How does a small helical protein hold on to a surface where arginines, aspartates and exposed aromatic rings sit side by side? Charged groups want partners of the opposite sign, rings want cover from water, and a binder has to serve both at once. That was the problem posed by this site on a bacterial DNA polymerase beta domain-containing protein.

The target sequence: MQEREVQQHLKTITDTIVREFQPEKIILFGSWAWGTPGPDSDVDLFVIKETTQSTRGVARDIDGALWGRRVPLDILVYTPTGVKRRLDRGDFFVRDVIQKGKVLYERS

The starting binder, 78 residues long: SEEEEDEIEFAIVQYFKSLLFELAREGKLTEENVKSLKEKALEIAKKHKFGRASIFRIVYNFDQAAKLALRLQEEARQ

Co-folded model of the target and the binder:
Amino acid sequence: MQEREVQQHLKTITDTIVREFQPEKIILFGSWAWGTPGPDSDVDLFVIKETTQSTRGVARDIDGALWGRRVPLDILVYTPTGVKRRLDRGDFFVRDVIQKGKVLYERS
Amino acid sequence: SEEEEDEIEFAIVQYFKSLLFELAREGKLTEENVKSLKEKALEIAKKHKFGRASIFRIVYNFDQAAKLALRLQEEARQ
């Protein structure tokens, strides 16, 4: 899939997630943000959402709401407190997402 | 619980980071023992039945720690 097509799909995906889940922030990470994506590379999304529900459950719900999409997706959900806890503990992955990821949406 | 899984995941990561950096401080870290330690980290993760996201985070953190530890060991030798 060409880069321009991925960007168009990202806008639609982002708008759907924002409309249906009202997250605080959506960050693109992985090969499409800081690597060399191939035609079969997943689009990796890091969704920050305040919730008392299981974040794994929210991730499944987001993935389900995007069923029938034309790009392979990988959805990770964190609460703002979860992000802070991981950063405070020196998690390299969450650090890299925050520092090198591309912000697709942020609530004002 | 999700919180308990997070704590176990983090404990695994911290344990292997400590081993990697201890080996590096002693000048004993090699690509072969990095590979062996990574296989052990993955084996422990499988025993705890971690999902795909948790395994990805363990691998990511391990790989970053190993890269840093090898670099620091090489710098100390120079």

Every structure here, and every gain, loss or tie in binding, was a computational estimate rather than a measurement. The binder met the target with its first and third helices. A script chose the mutations, and each mutant was built on and compared with the best design so far, the incumbent.

The first mutant was Asp6His/Glu7Arg/Arg57Asp/Asn61Gly. The binder's Asp6 and Glu7 had formed salt bridges with the target's Arg85, Arg86 and Arg89, while Arg57 hydrogen-bonded to target Tyr78 and Asn61 to the backbone of target Phe92. The computed result was far weaker binding, with no reliable pose. Removing acids and adding a positive charge beside those arginines probably hurt, though the blame could not be divided.

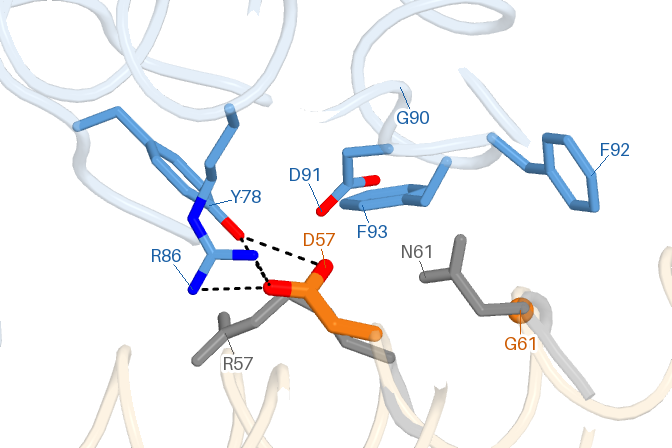
Arg57Asp and Asn61Gly near target Tyr78, Arg86 and Phe92, with old side chains gray, new ones orange and target residues blue. Dashes in these pictures mark polar contacts in a single prediction; the description keeps to bonds found in a majority of the models.

Gln14Glu changed a first-helix residue that only grazed the target's Arg89. With this mutation, the binder was predicted to bind equally well. The glutamate was just as marginal, presumably too peripheral for its charge to count.

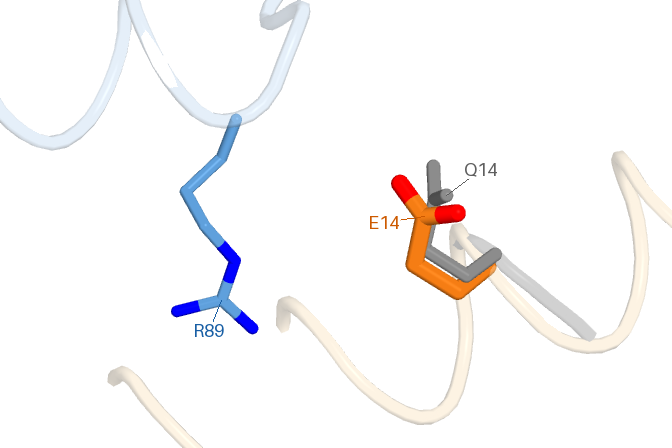
Gln14Glu beside target Arg89.

Glu2Lys/Glu7Tyr/Arg52Lys/Tyr60Glu reached across both helices. Glu2 had hydrogen-bonded to target Ser54 and Thr55, Glu7 had paired with target Arg85 and Arg89, and Arg52 with target Asp74. Tyr60 had lain against the target's Phe92 and Phe93 and hydrogen-bonded to its Asp96. Together, the mutations severely impaired predicted binding, and the model could not place the binder with confidence. One plausible cost was swapping a ring for an acid beside Asp96.

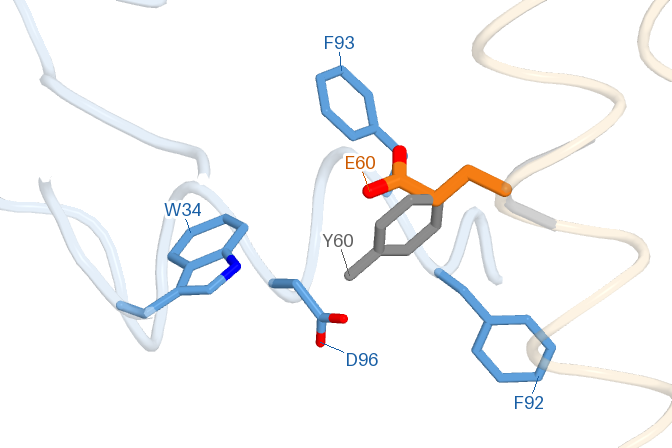
Tyr60Glu, laid onto the earlier pose, with target Trp34, Phe92, Phe93 and Asp96.

In Glu3Val/Asn61Ser, the outgoing glutamate had just brushed target Arg85, and the asparagine had bonded to the backbone of target Phe92. This mutant was expected to bind less tightly than the incumbent. Val3 found no steady partner, Ser61 hardly reached the target, and the binder's Tyr60 lost its contact with Phe92. Serine may simply have been too short.

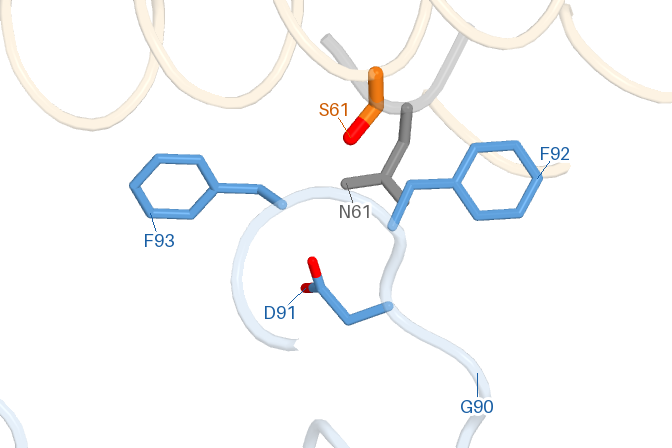
Asn61Ser near target Asp91, Phe92 and Phe93.

Glu2Asp/Glu9Arg/Tyr60His/Asn61Tyr altered the hydrogen bonds from Glu2 to target Ser54 and Thr55, the salt bridge from Glu9 to target Arg86, and the pair of third-helix residues at target Phe92. Much weaker binding was computed, with no trustworthy pose. Arg9 would have faced another arginine, and Asp2 had less reach than glutamate, but neither explanation was tested separately.

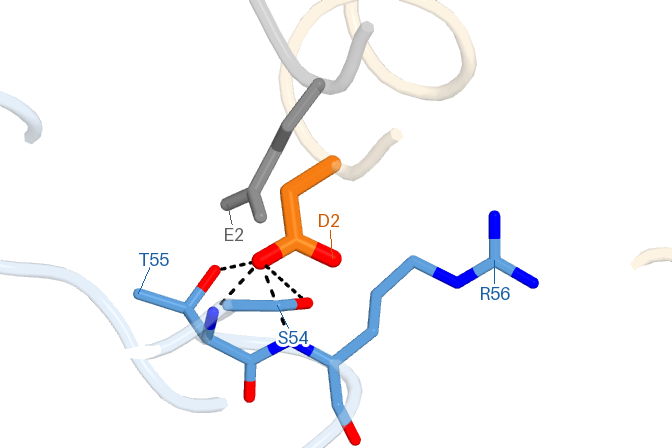
Glu2Asp beside target Ser54, Thr55 and Arg56.

Next came Phe10Glu/Lys17Phe/Arg52Asn/Ala65Ile. Phe10 had rested on the target's Arg89, Lys17 on its Phe92, and Arg52 had paired with its Asp74, while Ala65 skimmed Phe92. So changed, the binder was predicted to bind worse. Glu10 bridged to target Arg85, Arg86 and Arg89, but the binder's Glu7 lost its own bridges, suggesting that one acid had merely displaced another. Ile65 met Phe92, while Phe17 and Asn52 held nothing steadily.

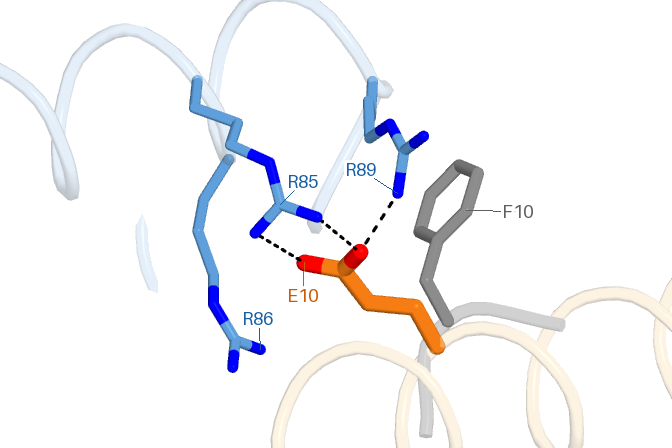
Phe10Glu among target Arg85, Arg86 and Arg89.

Glu4Ala/Arg52Lys replaced a glutamate with no steady target contact and the arginine paired with target Asp74. The mutations improved modelled binding, and this mutant became the incumbent. Neither new side chain held a lasting contact, although the binder's Phe10 now touched target Asp91. Alanine tends to stabilize helices, which may have helped, but the contacts did not explain the gain.

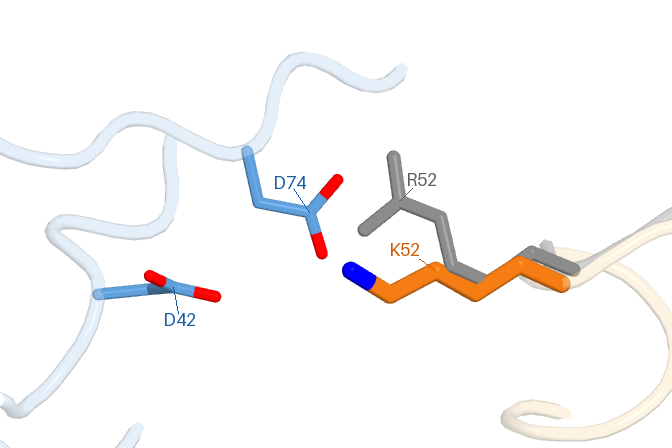
Arg52Lys near target Asp42 and Asp74.

Glu9Arg/Tyr60Glu changed the binder's partner for target Arg86 and the ring lying over target Phe92, Phe93 and Asp96. This mutant was predicted to bind far less tightly than the incumbent, and no dependable pose emerged. Each mutation put a charge next to its own kind, Arg9 by Arg86 and Glu60 by Asp96, so either could have been responsible.

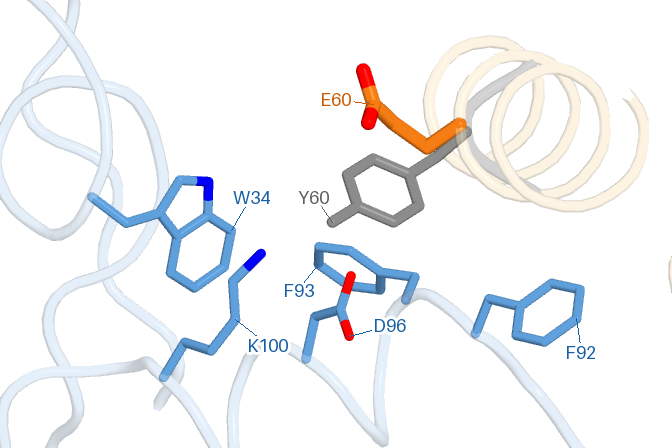
Tyr60Glu, laid onto the earlier pose, with target Trp34, Phe92, Phe93, Asp96 and Lys100.

Arg57Lys stood alone. The third-helix arginine had hydrogen-bonded to the target's Tyr78 and leaned on its Phe93, close to the like charge of its Arg86. Tighter binding was computed, and the mutation was carried forward. Lysine kept the Tyr78 and Phe93 contacts without the close approach to Arg86. Nearby, the binder's Asp6 traded its salt bridge with Arg86 for a backbone hydrogen bond. A slimmer, flexible side chain apparently fitted this spot with less repulsion.

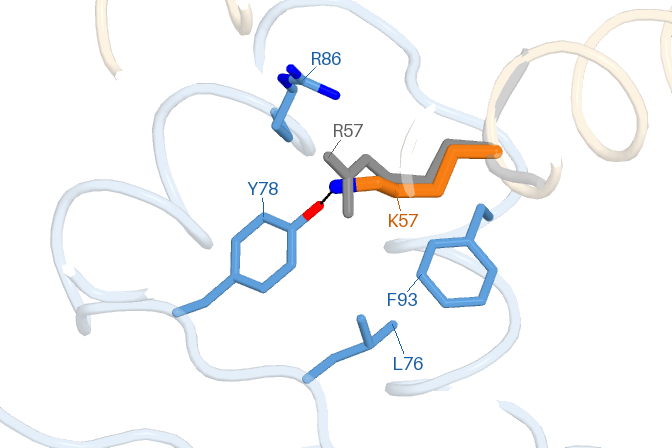
Arg57Lys among target Leu76, Tyr78, Arg86 and Phe93.

Glu2Trp/Phe10Leu/Asn61Tyr/Ala65Arg followed. Glu2 had been bonded to target Ser54 and Thr55, Phe10 had covered target Arg86, Arg89 and Asp91, and Asn61 and Ala65 had adjoined target Phe92. With these mutations, the binder was predicted to bind far worse. The pose shifted, and Trp2 and Leu10 had no stable contacts. Tyr61 and Arg65 still met Phe92, but that seemingly could not offset the loosened first helix.

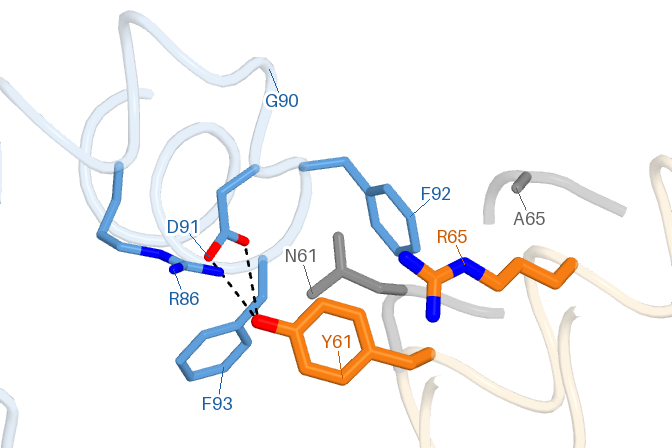
Asn61Tyr and Ala65Arg near target Asp91, Phe92 and Phe93.

Glu43Lys reversed a charge on the binder's second helix, at a position with no regular target contact. It had essentially no effect on predicted binding. Lys43 also stayed clear of the target, which probably explained the tie, although a salt bridge appeared between the binder's Lys52 and target Asp74.

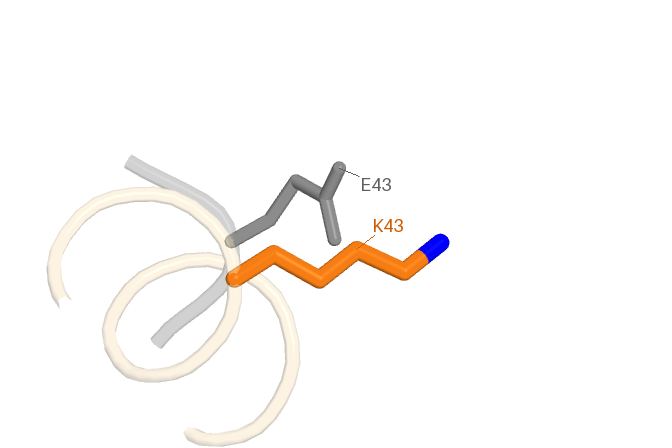
Glu43Lys, with no target residue close enough to be drawn.

Asp6Asn/Phe10Trp/Ala53Met/Phe56Tyr changed both contact helices. Asp6 had been paired with target Arg56, and Phe10 had lain across target Arg86, Arg89 and Asp91. Ala53 had scarcely reached target Leu76, and Phe56 had sat against target Phe93. This mutant was expected to bind more tightly, and it became the incumbent.

Asn6 hydrogen-bonded to Arg56, and Trp10 spread a larger ring over the residues phenylalanine had covered. Met53 extended to the target's Phe29, Asp74 and Leu76, and Tyr56 reached Phe29 as well as Phe93. The binder's Lys52 also paired with Asp74, and its Lys57 met Leu76. Fuller burial of nonpolar surface was a likely reason, though no single mutation could claim the credit.

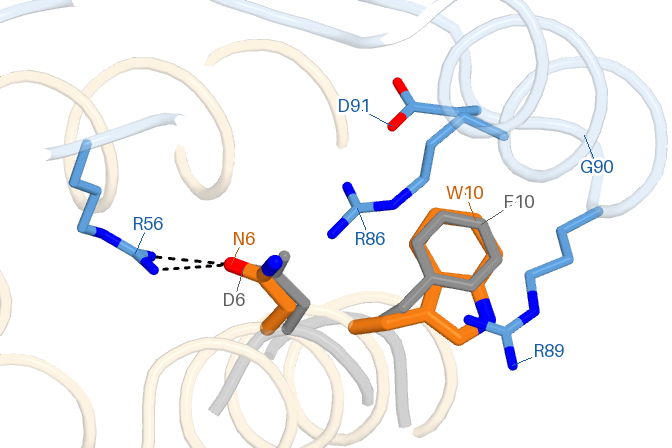
Phe10Trp and Asp6Asn with target Arg56, Arg86, Arg89 and Asp91.

Glu2Lys was then tried by itself. Near the start of the first helix, the glutamate had hydrogen-bonded to the target's Ser54 and Thr55 and to the backbone of Thr55 and Arg56. The computed outcome was weaker binding. Lysine kept only a contact with Arg56. A carboxylate can accept hydrogen bonds from hydroxyls and backbone amides, whereas a charged lysine can only donate, which probably accounted for the loss.

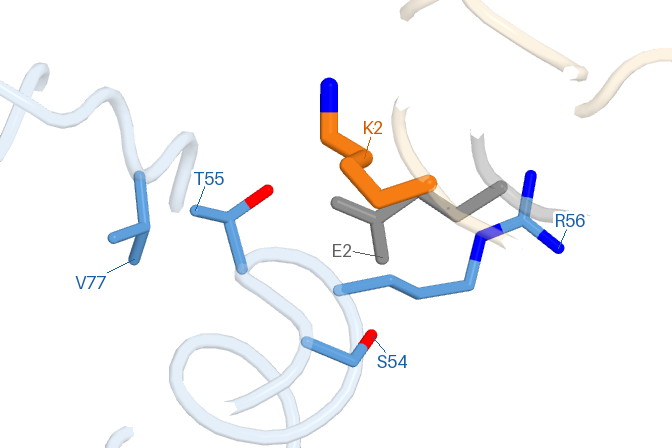
Glu2Lys beside target Ser54, Thr55 and Arg56.

Lys17Val shortened a side chain that had bonded to the backbone of target Gly90 and touched target Phe92. The binder was predicted to bind about as well as before. Valine kept neither contact, while the binder's Glu3 gained a salt bridge to target Arg85. Either that compensated, or the lysine had contributed little.

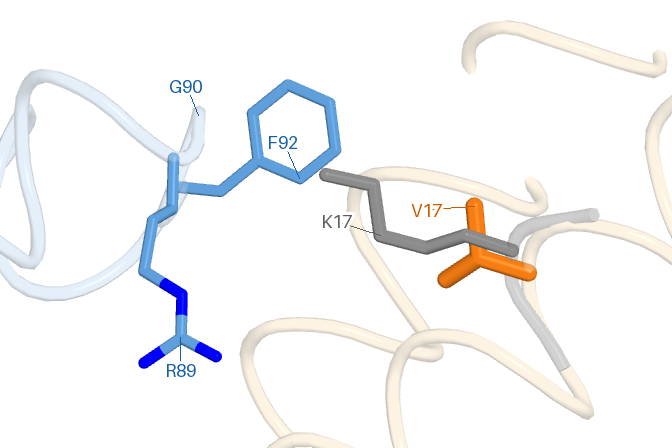
Lys17Val near target Arg89, Gly90 and Phe92.

Glu2Leu/Glu9Asp/Lys52Arg/Asn61Glu involved Glu2 at the target's Ser54 to Arg56 stretch, Glu9 at its Arg86, Lys52 at its Asp42 and Asp74, and Asn61 at its Asp91 and Phe92. The set greatly impaired modelled binding. Arg52 preserved the salt bridges, but Leu2 merely touched Thr55, Asp9 fell short of any partner, and Glu61 brought a negative charge next to Asp91. Lost polar contacts and new repulsion may both have counted.

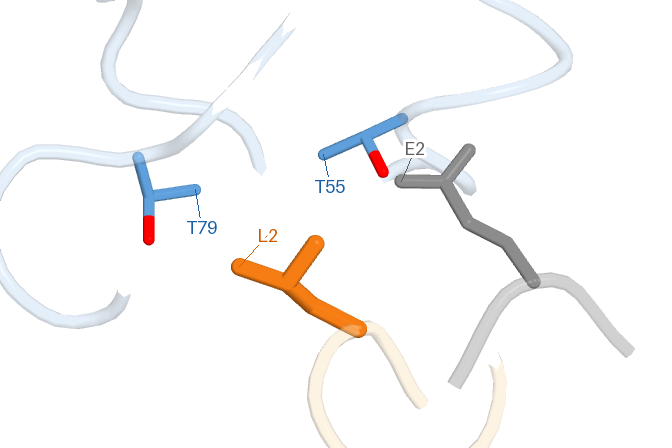
Glu2Leu near target Thr55 and Thr79, with the old binder laid onto the new pose.

In Glu7Ala/Lys57Trp, the glutamate had been paired with target Arg89, and the lysine had lain along target Leu76 and Phe93 while bonding to Tyr78. This mutant was predicted to bind less tightly than the incumbent. Ala7 lost the salt bridge. Trp57 gave up Leu76 and Tyr78 for target Arg86 and Asp91, and the binder's Glu2 lost hydrogen bonds to the target backbone. The bulky ring may have unsettled the fit, though the missing acid could also have mattered.

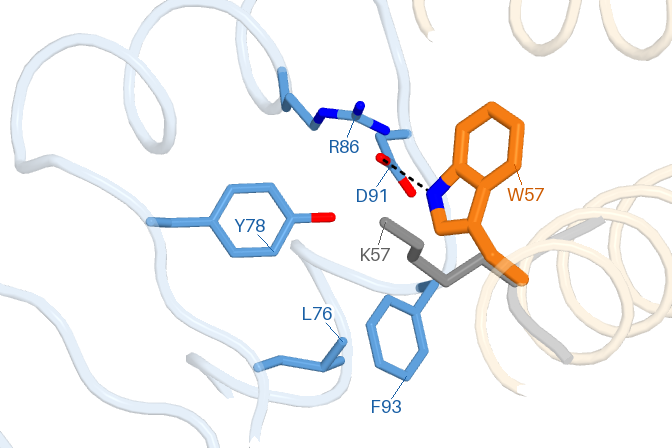
Lys57Trp among target Leu76, Tyr78, Arg86, Asp91 and Phe93.

Lys57His changed only that lysine, with its contacts to target Leu76, Tyr78 and Phe93. Much weaker binding was computed. Histidine kept Tyr78 and Phe93 but not Leu76. The binder's Met53 also came away from target Phe29, and its Tyr60 from target Trp34. A short, rigid ring perhaps seated the third helix less well than a flexible chain did.

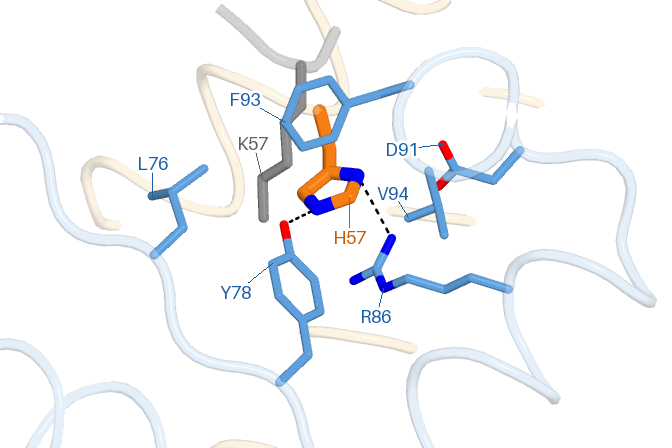
Lys57His among target Leu76, Tyr78 and Phe93.

Glu3Met/Gln14Asn replaced a first-helix glutamate that had no steady partner and a glutamine at the fringe of target Arg89. The binder was predicted to bind equally well. Neither replacement engaged the target, consistent with both positions lying outside the working interface.

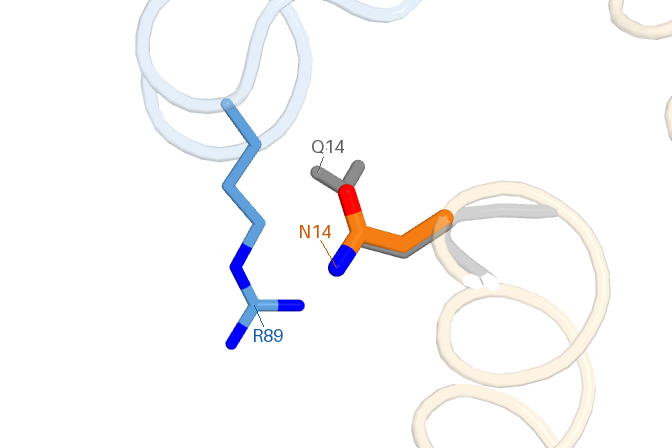
Gln14Asn near target Arg89.

The best design overall therefore carried Glu4Ala/Asp6Asn/Phe10Trp/Arg52Lys/Ala53Met/Phe56Tyr/Arg57Lys. It had a confidently modelled interface and was predicted to bind far better than the starting binder.

Its sequence: SEEAENEIEWAIVQYFKSLLFELAREGKLTEENVKSLKEKALEIAKKHKFGKMSIYKIVYNFDQAAKLALRLQEEARQ

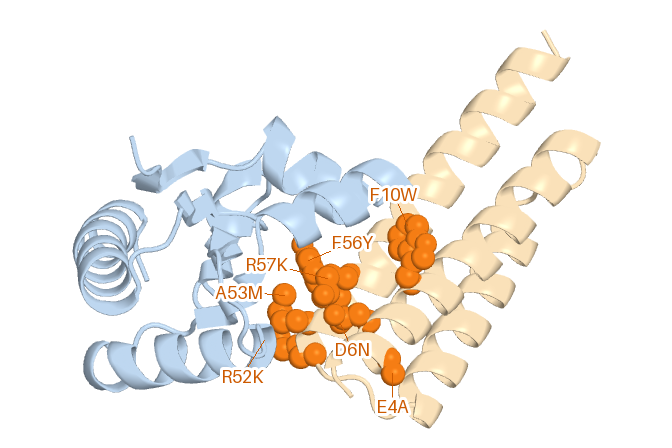
The final complex, with the target pale blue, the binder pale orange and side chains that differ from the start shown as orange spheres.

On the binder's first helix, the predictions favored polar and acidic side chains around one large ring. Glu2 suited the hydrogen-bond donors of target Ser54 to Arg56. Glu5, Glu7 and Glu9 answered target Arg56, Arg89 and Arg86, with room for a neutral Asn6 and an aromatic residue at position 10.

On the third helix, they favored Met53, Tyr56 and Tyr60 covering the target's Phe29, Trp34, Leu76, Phe92 and Phe93. Lys52 faced target Asp42 and Asp74, and a neutral Asn61 bonded to target Asp91 and the Phe92 backbone. Much of this evidence came from combined mutations. The clearest single preferences were glutamate over lysine at position 2, and lysine over arginine or histidine at 57.

Binder positions 3, 14, 17 and 43 tolerated the changes tried in the tied mutants. What the predictions argued against was giving up the Glu2 hydrogen bonds, putting a ring at 57, or adding like charges: bases facing the target's arginines, and acids beside its Asp91 and Asp96.